Researcher: The target is a TusA-like sulfurtransferase from Gammaproteobacteria: MTDQSEASQEVHQIDAVGLVCPLPILRFKKRIQGLPSGTQVEFLADDPTGRRDLQALCEITGHRIEWIREEGAGVIRYRICLA

The starting antibody Fv has heavy (HC) and light (LC) chains, each numbered sequentially: VH: QVQLQQSGPRLVRPSQTLSLTCAISGDSVTSEGYSWNWIRQSPSRGLEWLGYTNDDGIQFNDYAVSVKSRITVNPDTSRNQFTLQLNSVTPEDTALYYCARLKIGTSGMYWGQGTLVTVSS VL: QSALTQPASVSGSPGQSITISCTGTSSDIGGRNQVSWYQQHPDKAPKVLLYYVNKRASGVSSRFSGSKSGNTASLTISGLQAEDQADYHCSSYDALFLLVFGGGTKLTVL

Backbone model:
């Protein structure tokens, strides 16, 4: 189980739980600077407007949300492939 | 009490680089949670946010799309200041330039005094 | 990125209430609560009046109030006074989370 996850490239995690608009997206933007195109990131947030904000940002920038998973207690995990 | 003091040339020739400095007292350019911004104002464009630097151990910059290809904003920790460089200026870049501190996550800014820069031959 | 649209000028008489609008899109004004208003007197730097749509900055008169509906934010000045004659600017974050300003409104007090 863990060997396939660990045999693939390490996924960059960005934890924005507890932050409210605009802070989750500003943290995301700061943490992805300098990462190459195609890098996989997982972004965690619980801000009520966070899904809309991230989707809008990704649509304009070309980052692609590959999946969204609810983690409980209002936390959402997004898997994003950077443009 | 934070204070922002601007300096730099008031006349720049077309095609040259406009360079301005904003000295900070009462705070540090590396203070966590703050961004250090440049804004300009002209009769034709009103207020126009240009970009910022944030450096709390890792420098981050963001810039307005309209100037992104020509602008650099850098902190200078040793002198507790930050700078604007705008390359390849034209008369359209003539404006009153302000520096400003923003607490990240808010939308209220504390502004410097302004520097009128004229771009002309 | 969309610019925020303000009327170029507004006028009113002492004692009137006036409203200055700031219209954007669902990706800026409509989607955000980080809307600010700045007052700028001649030869002065802008000074924040309101932030977070309707919160007054320290020392700002209760005659200044703010609201937002859909993609339009509004600054209302009640009991208009001569000292209110100034330029007024709105700001928000855009869809890229970059700061943007409105074009500014010149308020004339007759």
């Amino acid at each position: 189980m863990t060997d396939q996850s660990e045999a693939s490239q390490e996924v960059h995690q960005i934890d924005a739980v507890g932050l409210v608009c605009p802070l989750p997206i500003l943290r995301f933007k700061k943490r992805i600077q300098g990462l190459p195109s195609g890098t996989q990131v997982e972004f965690l947030a619980d801000d009520p407007t966070g899904r809309r904000d991230l989707q809008a940002l990704c649509e304009i920038t070309g980052h692609r949300i590959e999946w969204i998973r609810e983690e409980g207690a209002g936390v959402i995990r997004y898997r994003i492939c950077l443009a | 009490q934070v204070q922002l003091q601007q300096s730099g040339p008031r006349l720049v020739r077309p095609s040259q680089t406009l360079s301005l400095t904003c000295a900070i007292s009462g705070d540090s350019v590396t203070s966590e949670g703050y961004s250090w911004n440049w804004i300009r104002q002209s009769p034709s464009r009103g207020l126009e946010w240009l970009g910022y630097t944030n450096d709390d151990g890792i420098q981050f910059n963001d810039y307005a799309v309209s100037v992104k290809s020509r602008i650099t904003v850098n902190p200078d920790t040793s002198r507790n200041q930050f700078t604007l460089q705008l390359n390849s200026v034209t008369p359209e870049d003539t404006a009153l330039y302000y520096c400003a501190r923003l607490k990240i996550g808010t939308s209220g800014m504390y502004w410097g005094q302004g520097t009128l820069v004229t771009v002309s031959s | 990125q969309s610019a925020l649209t303000q009327p170029a000028s507004v006028s009113g008489s002492p004692g009137q209430s006036i409203t200055i609008s700031c219209t954007g899109t669902s990706s800026d004004i409509g989607g955000r609560n980080q809307v600010s208003w700045y007052q700028q007197h001649p030869d002065k730097a802008p000074k924040v009046l309101l932030y977070y749509v309707n919160k007054r900055a320290s020392g700002v008169s209760s005659r200044f109030s703010g609201s937002k509906s859909g993609n339009t934010a509004s600054l209302t000045i009640s009991g208009l006074q001569a000292e209110d004659q100034a330029d007024y600017h709105c700001s928000s974050y855009d869809a890229l989370f970059l700061l943007v300003f409105g074009g500014g409104t010149k308020l004339t007090v007759l």

Modeller: All structures and binding effects here are computed predictions, not experimental findings.

Researcher: HC G105, in CDR-H3, grazes target P22, L23 and L26. Does G105→M make a better or worse binder?

Modeller: Worse, by prediction, so the start remains our reference, the design each round builds on and is compared with. Methionine finds no stable contact, probably adding bulk for no return.

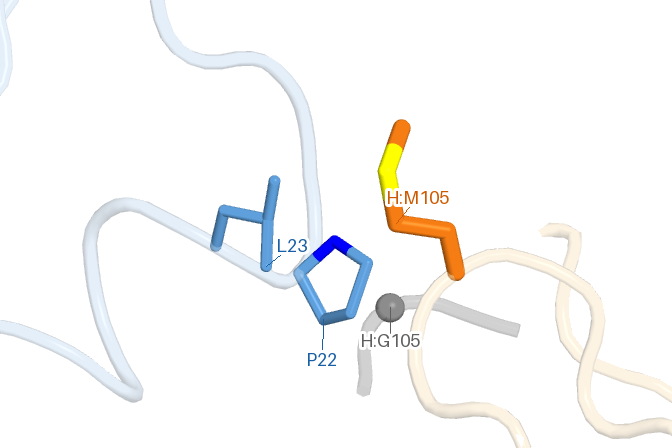
HC G105→M near target P22 and L23, with the old side chain gray, the new orange and target residues blue. Each close-up shows one of several predicted models, with close polar atoms joined by dashes; some don't hold up in repeat predictions, and the text doesn't count them.

Researcher: HC F60, in CDR-H2, lies against target K29, K30 and Q33. Is binding lower or higher after F60→Y?

Modeller: Predicted higher, and this becomes the reference. Tyrosine keeps the same partners; its hydroxyl may suit their polar ends while the ring preserves packing.

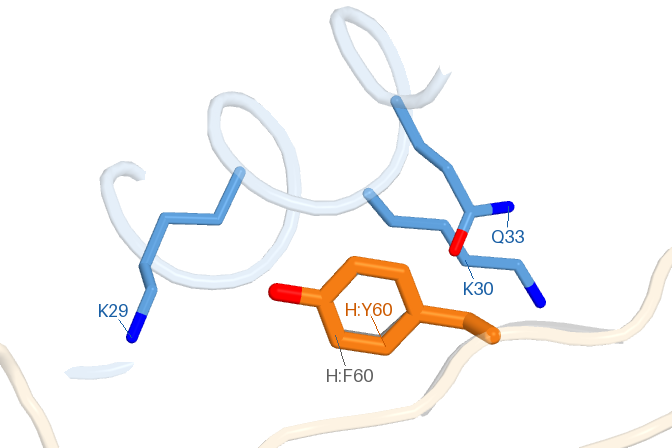
HC F60→Y with target K29, K30 and Q33.

Researcher: HC D56 and LC R32 form salt bridges with target K30 and D53 respectively, HC I104 rests on target L23, and HC S35 lacks stable contact. Stronger or weaker with HC S35→G, D56→G and I104→L plus LC R32→K?

Modeller: Stronger in the model, and all four carry forward. Both bridges disappear and HC L104 only brushes target L23 and L26, but LC F97 gains packing against target L26. That hydrophobic contact may outweigh the bridges, though no edit is isolated.

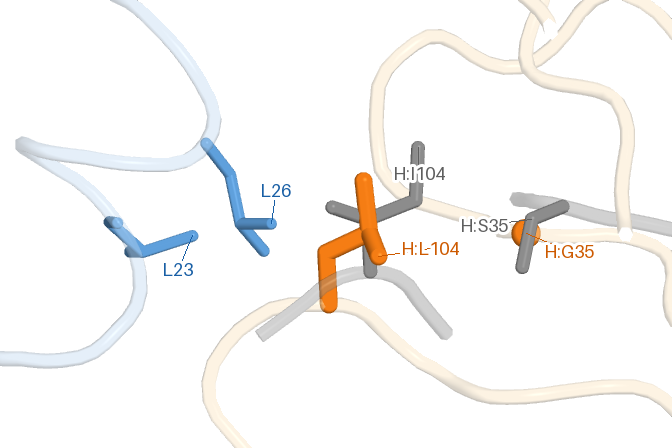
HC I104→L and S35→G with target L23 and L26.

Researcher: HC L104 skims target L23 and L26, HC G105 skims target P22 and L23, and LC Q34 covers target C21 and P22. Better or worse with HC L104→E, HC G105→V and LC Q34→F?

Modeller: Predicted far worse. Valine meets target P22 and phenylalanine keeps glutamine's packing, but HC I58 loses its backbone hydrogen bond to target K30, and LC F97 leaves target C21. Glutamate's charge beside nonpolar target L23 may also cost.

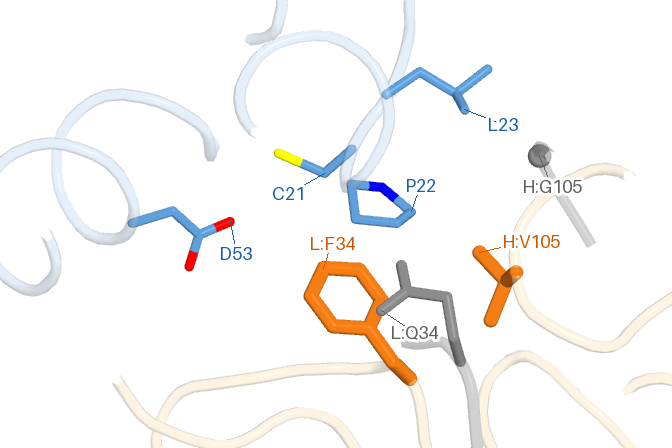
LC Q34→F and HC G105→V with target C21, P22, L23 and D53.

Researcher: HC Y52 grazes target L26, and LC Y52 hydrogen-bonds to target C21's backbone. LC L96, in CDR-L3, rests on target I60 and bonds through its backbone to target K29. Lower or higher binding after HC Y52→F, LC Y52→M and LC L96→R?

Modeller: Far lower, as computed. Arginine keeps leucine's contacts, but both tyrosine replacements disengage and LC F97 leaves target L26. Those losses, or charge beside target I60, could be responsible.

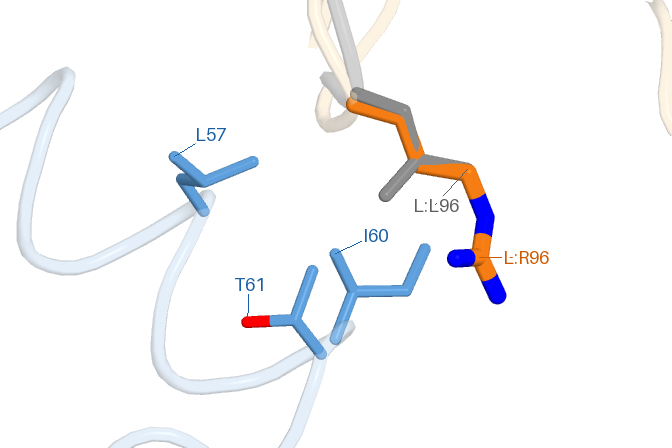
LC L96→R with target L57, I60 and T61.

Researcher: HC D55, in CDR-H2, just reaches target K30. Would D55→Y be stronger or weaker?

Modeller: Neither; predicted binding is comparable, so the reference stays. Tyrosine bonds to target K30 through its backbone, suggesting the ring adds little.

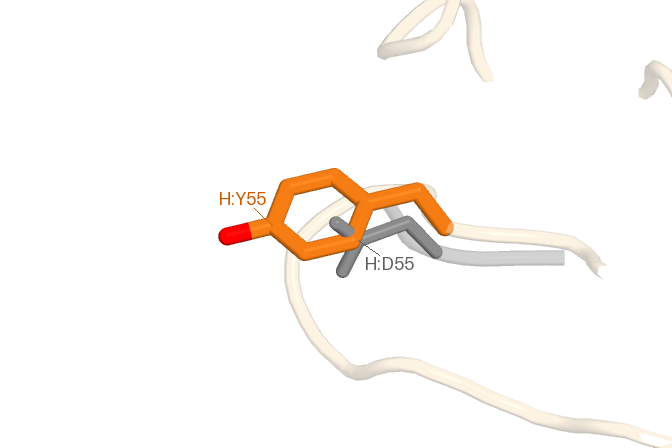
Close-up of HC D55→Y.

Researcher: HC Y60 lines target K29, K30 and Q33, LC G31 skims target R52 and D53, and LC L96 holds target K29 and I60. Better or worse with HC Y60→H, LC G31→H and LC L96→M?

Modeller: Far worse, the model says. The HC and LC histidines hydrogen-bond to target Q33 and D53 respectively, and methionine adds target T61. However, HC I58 loses target K30, and LC F97 loses target L26 and K29, contacts that perhaps matter more.

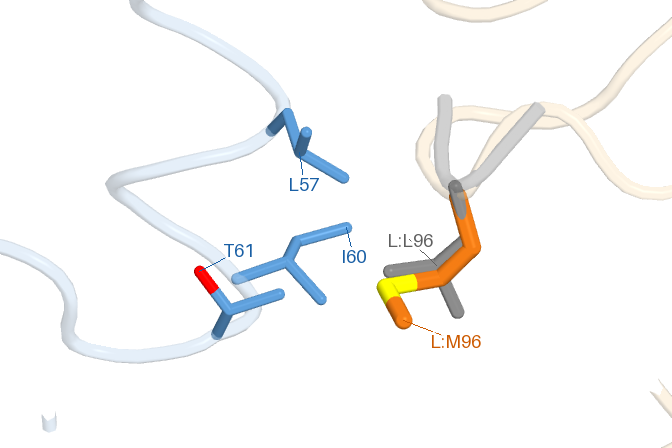
LC L96→M with target L57, I60 and T61.

Researcher: HC D55 and N61 brush target K30 and Q33 respectively, while LC L96 leans on target I60. Lower or higher binding after HC D55→Q, HC N61→H and LC L96→G?

Modeller: Predicted far lower. Histidine's backbone bonds to target Q33, but glutamine disengages, glycine gives up target I60, and HC N54, HC Q59 and LC Y93 lose contacts. Glycine may also loosen CDR-L3.

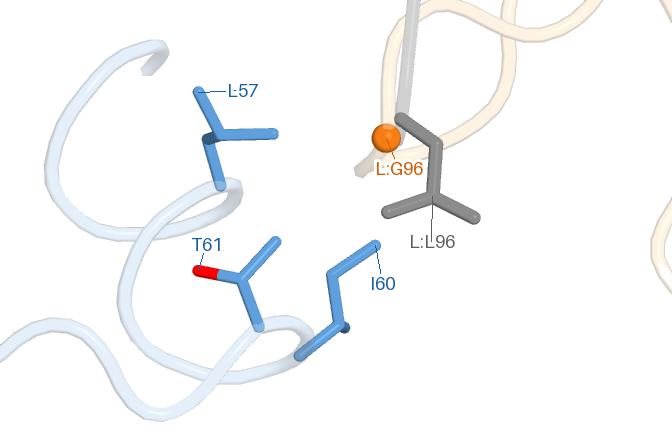
LC L96→G with target L57, I60 and T61.

Researcher: LC Y93, in CDR-L3, sits on target P22; HC K103 and LC G30 have no lasting contact. Stronger or weaker with HC K103→D, LC G30→S and LC Y93→W?

Modeller: Stronger by prediction, making this the reference. Tryptophan spans target P22 and L26, serine brushes target R52 and D53, and aspartate has no stable partner. The larger ring plausibly buries more hydrophobic surface, but its contribution isn't isolated.

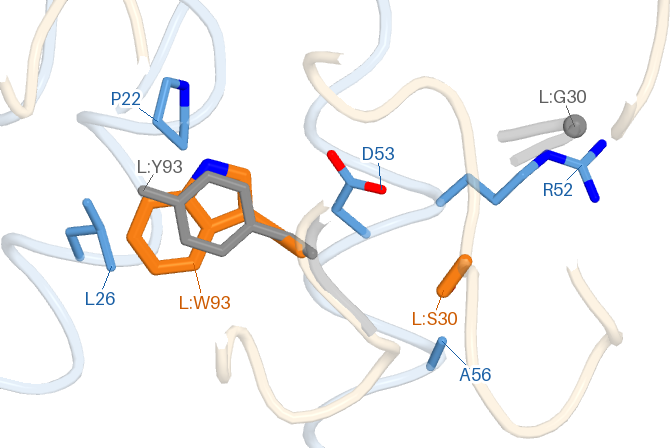
LC Y93→W and G30→S with target P22, L26, R52 and D53.

Researcher: HC D55's backbone now bonds to target K30, LC S30 brushes target R52 and D53, and LC L96 holds target K29 and I60. Better or worse with HC D55→Q, LC S30→N and LC L96→Y?

Modeller: Worse, as modelled. Glutamine disengages, though HC G56 takes up a bond to target K30. Asparagine grazes only target R52, and tyrosine adds target T61. These contacts don't clearly explain the decline.

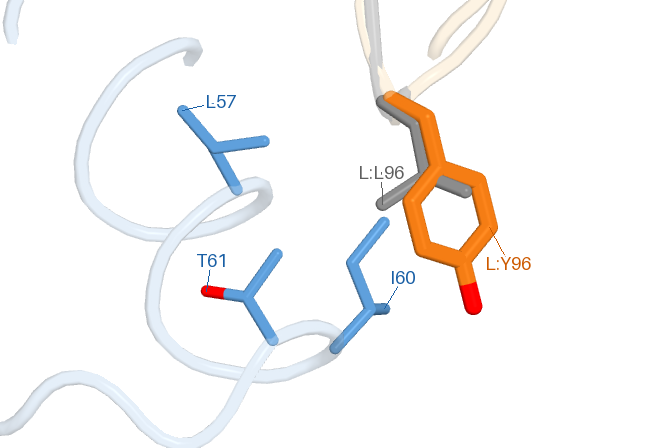
LC L96→Y with target L57, I60 and T61.

Researcher: HC L102 lacks stable contact, LC S30 skims target R52 and D53, and LC K32 skims target C21 and D53. Lower or higher binding after HC L102→E, LC S30→G and LC K32→Y?

Modeller: Far lower, by prediction. Of the new residues, only tyrosine even grazes the target. HC E32 gains a salt bridge to target R27, but HC Q59 and LC F97 lose backbone hydrogen bonds. The new charge might disturb CDR-H3 internally.

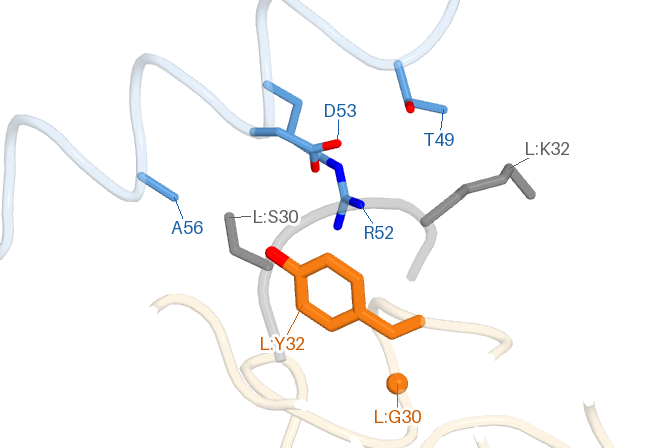
LC K32→Y and S30→G with target T49, R52 and D53.

Researcher: HC L104 rests on target L26, and HC G105 grazes target P22 and L23. LC Q34 bonds to target C21 and covers target P22, while LC Y52 brushes target V20 and C21. Stronger or weaker with HC L104→M and G105→H plus LC Q34→A and Y52→D?

Modeller: Neither; computed binding is comparable, and the reference stands. Histidine settles against target L23, possibly offsetting the lighter contacts of methionine and alanine and the disengaged aspartate.

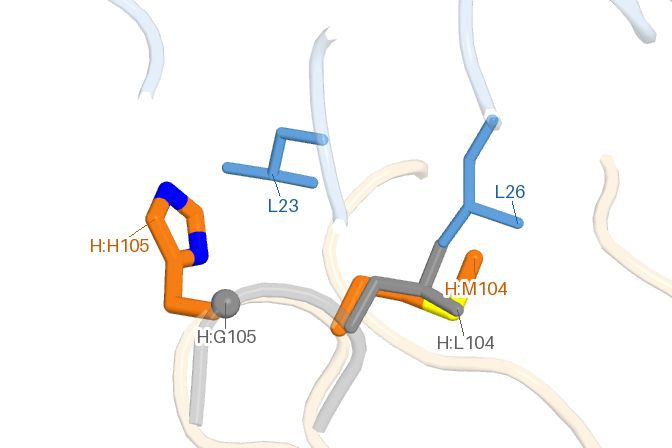
HC L104→M and G105→H with target L23 and L26.

Researcher: LC N33, in CDR-L1, has no regular target partner. Better or worse with N33→S?

Modeller: Neither, by prediction, so asparagine stays. Serine merely skims target C21, probably too lightly to matter.

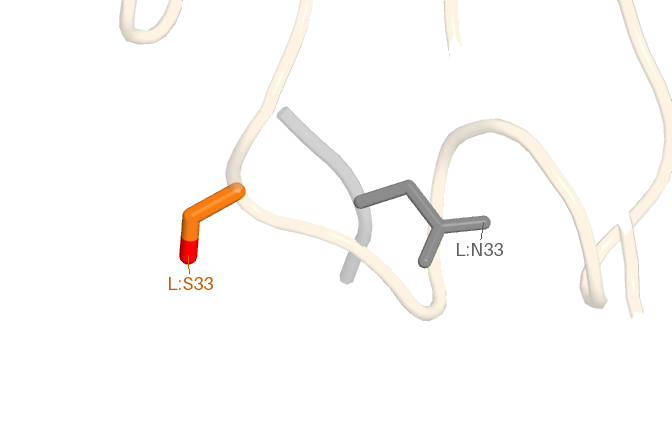
LC N33→S, with the old binder overlaid on the new pose.

Researcher: LC F97 contacts target C21, P22, I25, L26, K29 and D53. HC Y60 lines target K29, K30 and Q33, HC E32 grazes target K30, and LC K32 grazes target C21 and D53. Lower or higher binding after HC E32→D and Y60→L plus LC K32→G and F97→L?

Modeller: Predicted far lower. LC L97 retains only target I25, HC L60 trades target Q33 for L26, and LC Q34 and W93 lose some packing. Leucines probably cannot fill the space the rings did, though the edits' effects are entangled.

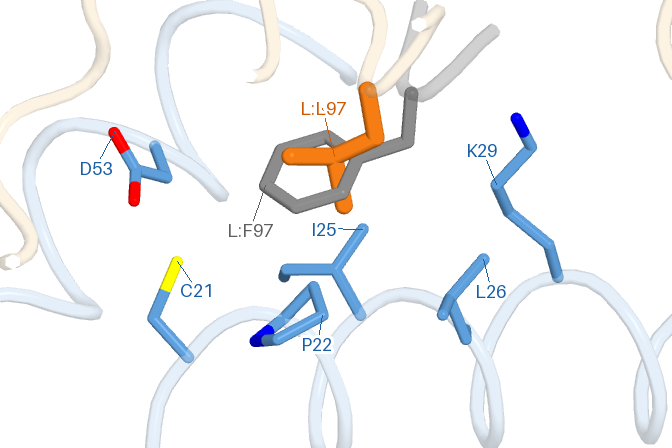
LC F97→L with target C21, P22, I25, L26, K29 and D53.

Researcher: HC G105 lightly touches target P22 and L23, LC S30 target R52 and D53, and LC A95 target L57 and I60. Stronger or weaker with HC G105→R, LC S30→G and LC A95→P?

Modeller: Weaker in the model. Proline presses on target I60, but arginine gains nothing, glycine disengages, and LC Q34 loses packing against target C21. Proline may constrain CDR-L3 unfavorably.

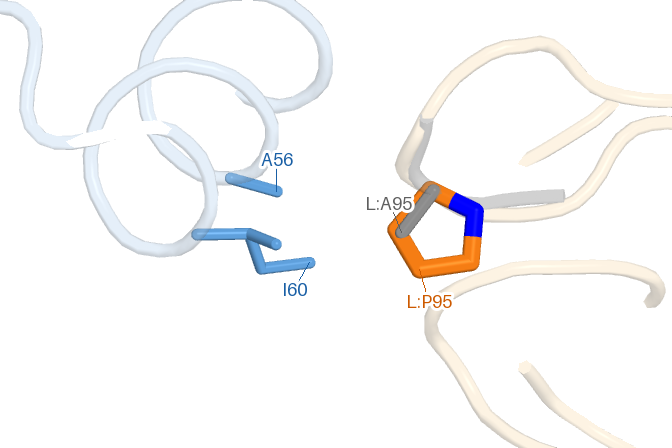
LC A95→P with target A56 and I60.

Researcher: HC S107 brushes target P22, LC Q34 hydrogen-bonds to target C21's backbone, and LC A95 skims target L57 and I60. Better or worse with HC S107→M, LC Q34→H and LC A95→L?

Modeller: Far worse, as computed. Methionine and leucine pack against target P22 and I60 respectively; histidine keeps glutamine's packing without its hydrogen bond. Alanine also lacked that bond in a comparable design, so crowding may contribute.

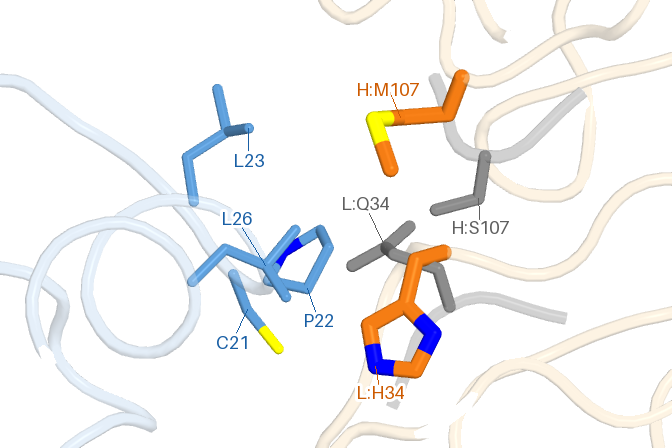
LC Q34→H and HC S107→M with target C21, P22, L23 and L26.

Researcher: HC Y52 just reaches target L26, LC G31 target R52 and D53, and LC L98 target K29. Lower or higher binding after HC Y52→L, LC G31→Q and LC L98→V?

Modeller: Predicted far lower. Glutamine engages target R52, valine still grazes target K29, and leucine disengages. Despite gains elsewhere, HC N54 and Q59 lose hydrogen bonds and LC F97 leaves target L26, suggesting a shifted fit.

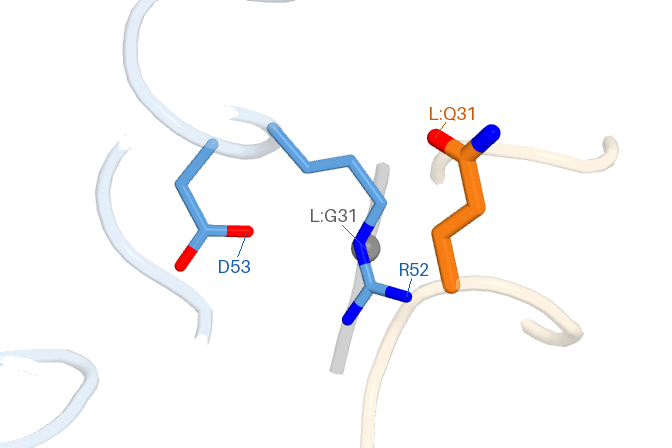
LC G31→Q with target R52 and D53.

Researcher: Which design is best overall?

Modeller: The reference from round nine, predicted to bind far better than the start, with a confidently modelled interface. It carries HC S35→G, D56→G, F60→Y, K103→D and I104→L, plus LC G30→S, R32→K and Y93→W: VH: QVQLQQSGPRLVRPSQTLSLTCAISGDSVTSEGYGWNWIRQSPSRGLEWLGYTNDGGIQYNDYAVSVKSRITVNPDTSRNQFTLQLNSVTPEDTALYYCARLDLGTSGMYWGQGTLVTVSS VL: QSALTQPASVSGSPGQSITISCTGTSSDISGKNQVSWYQQHPDKAPKVLLYYVNKRASGVSSRFSGSKSGNTASLTISGLQAEDQADYHCSSWDALFLLVFGGGTKLTVL

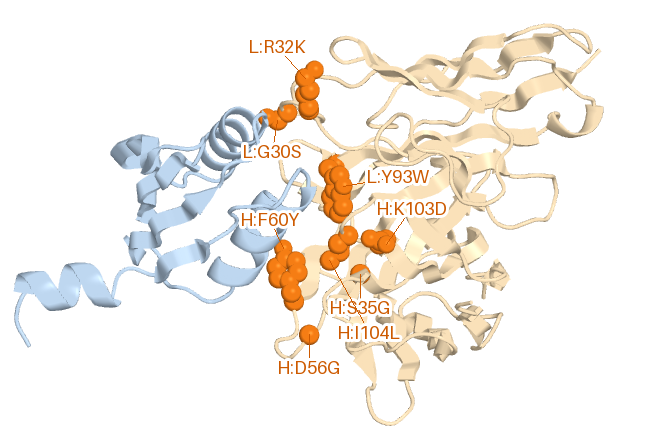
The final complex, target pale blue and binder pale orange, with side chains changed from the start as orange spheres.

Researcher: What does this target want from a binder?

Modeller: The predictions favor aromatic LC W93 and F97 over the target's hydrophobic P22, I25 and L26, with leucines at HC 104 and LC 96 covering target L26 and I60. Along target K29, K30 and Q33, they favor tyrosine at HC 60, the only gain traced to a single edit. Around it, HC D62 supplies a salt bridge, and HC N54 and the CDR-H2 backbone supply hydrogen bonds, while LC Q34 bonds to target C21.

They disfavor combinations that replace HC Y60, LC L96 or LC F97, enlarge LC G31, or put rings at LC 34 or glutamate at HC 102 or 104, although individual blame is uncertain. Extra contacts often fail to help when existing ones are lost.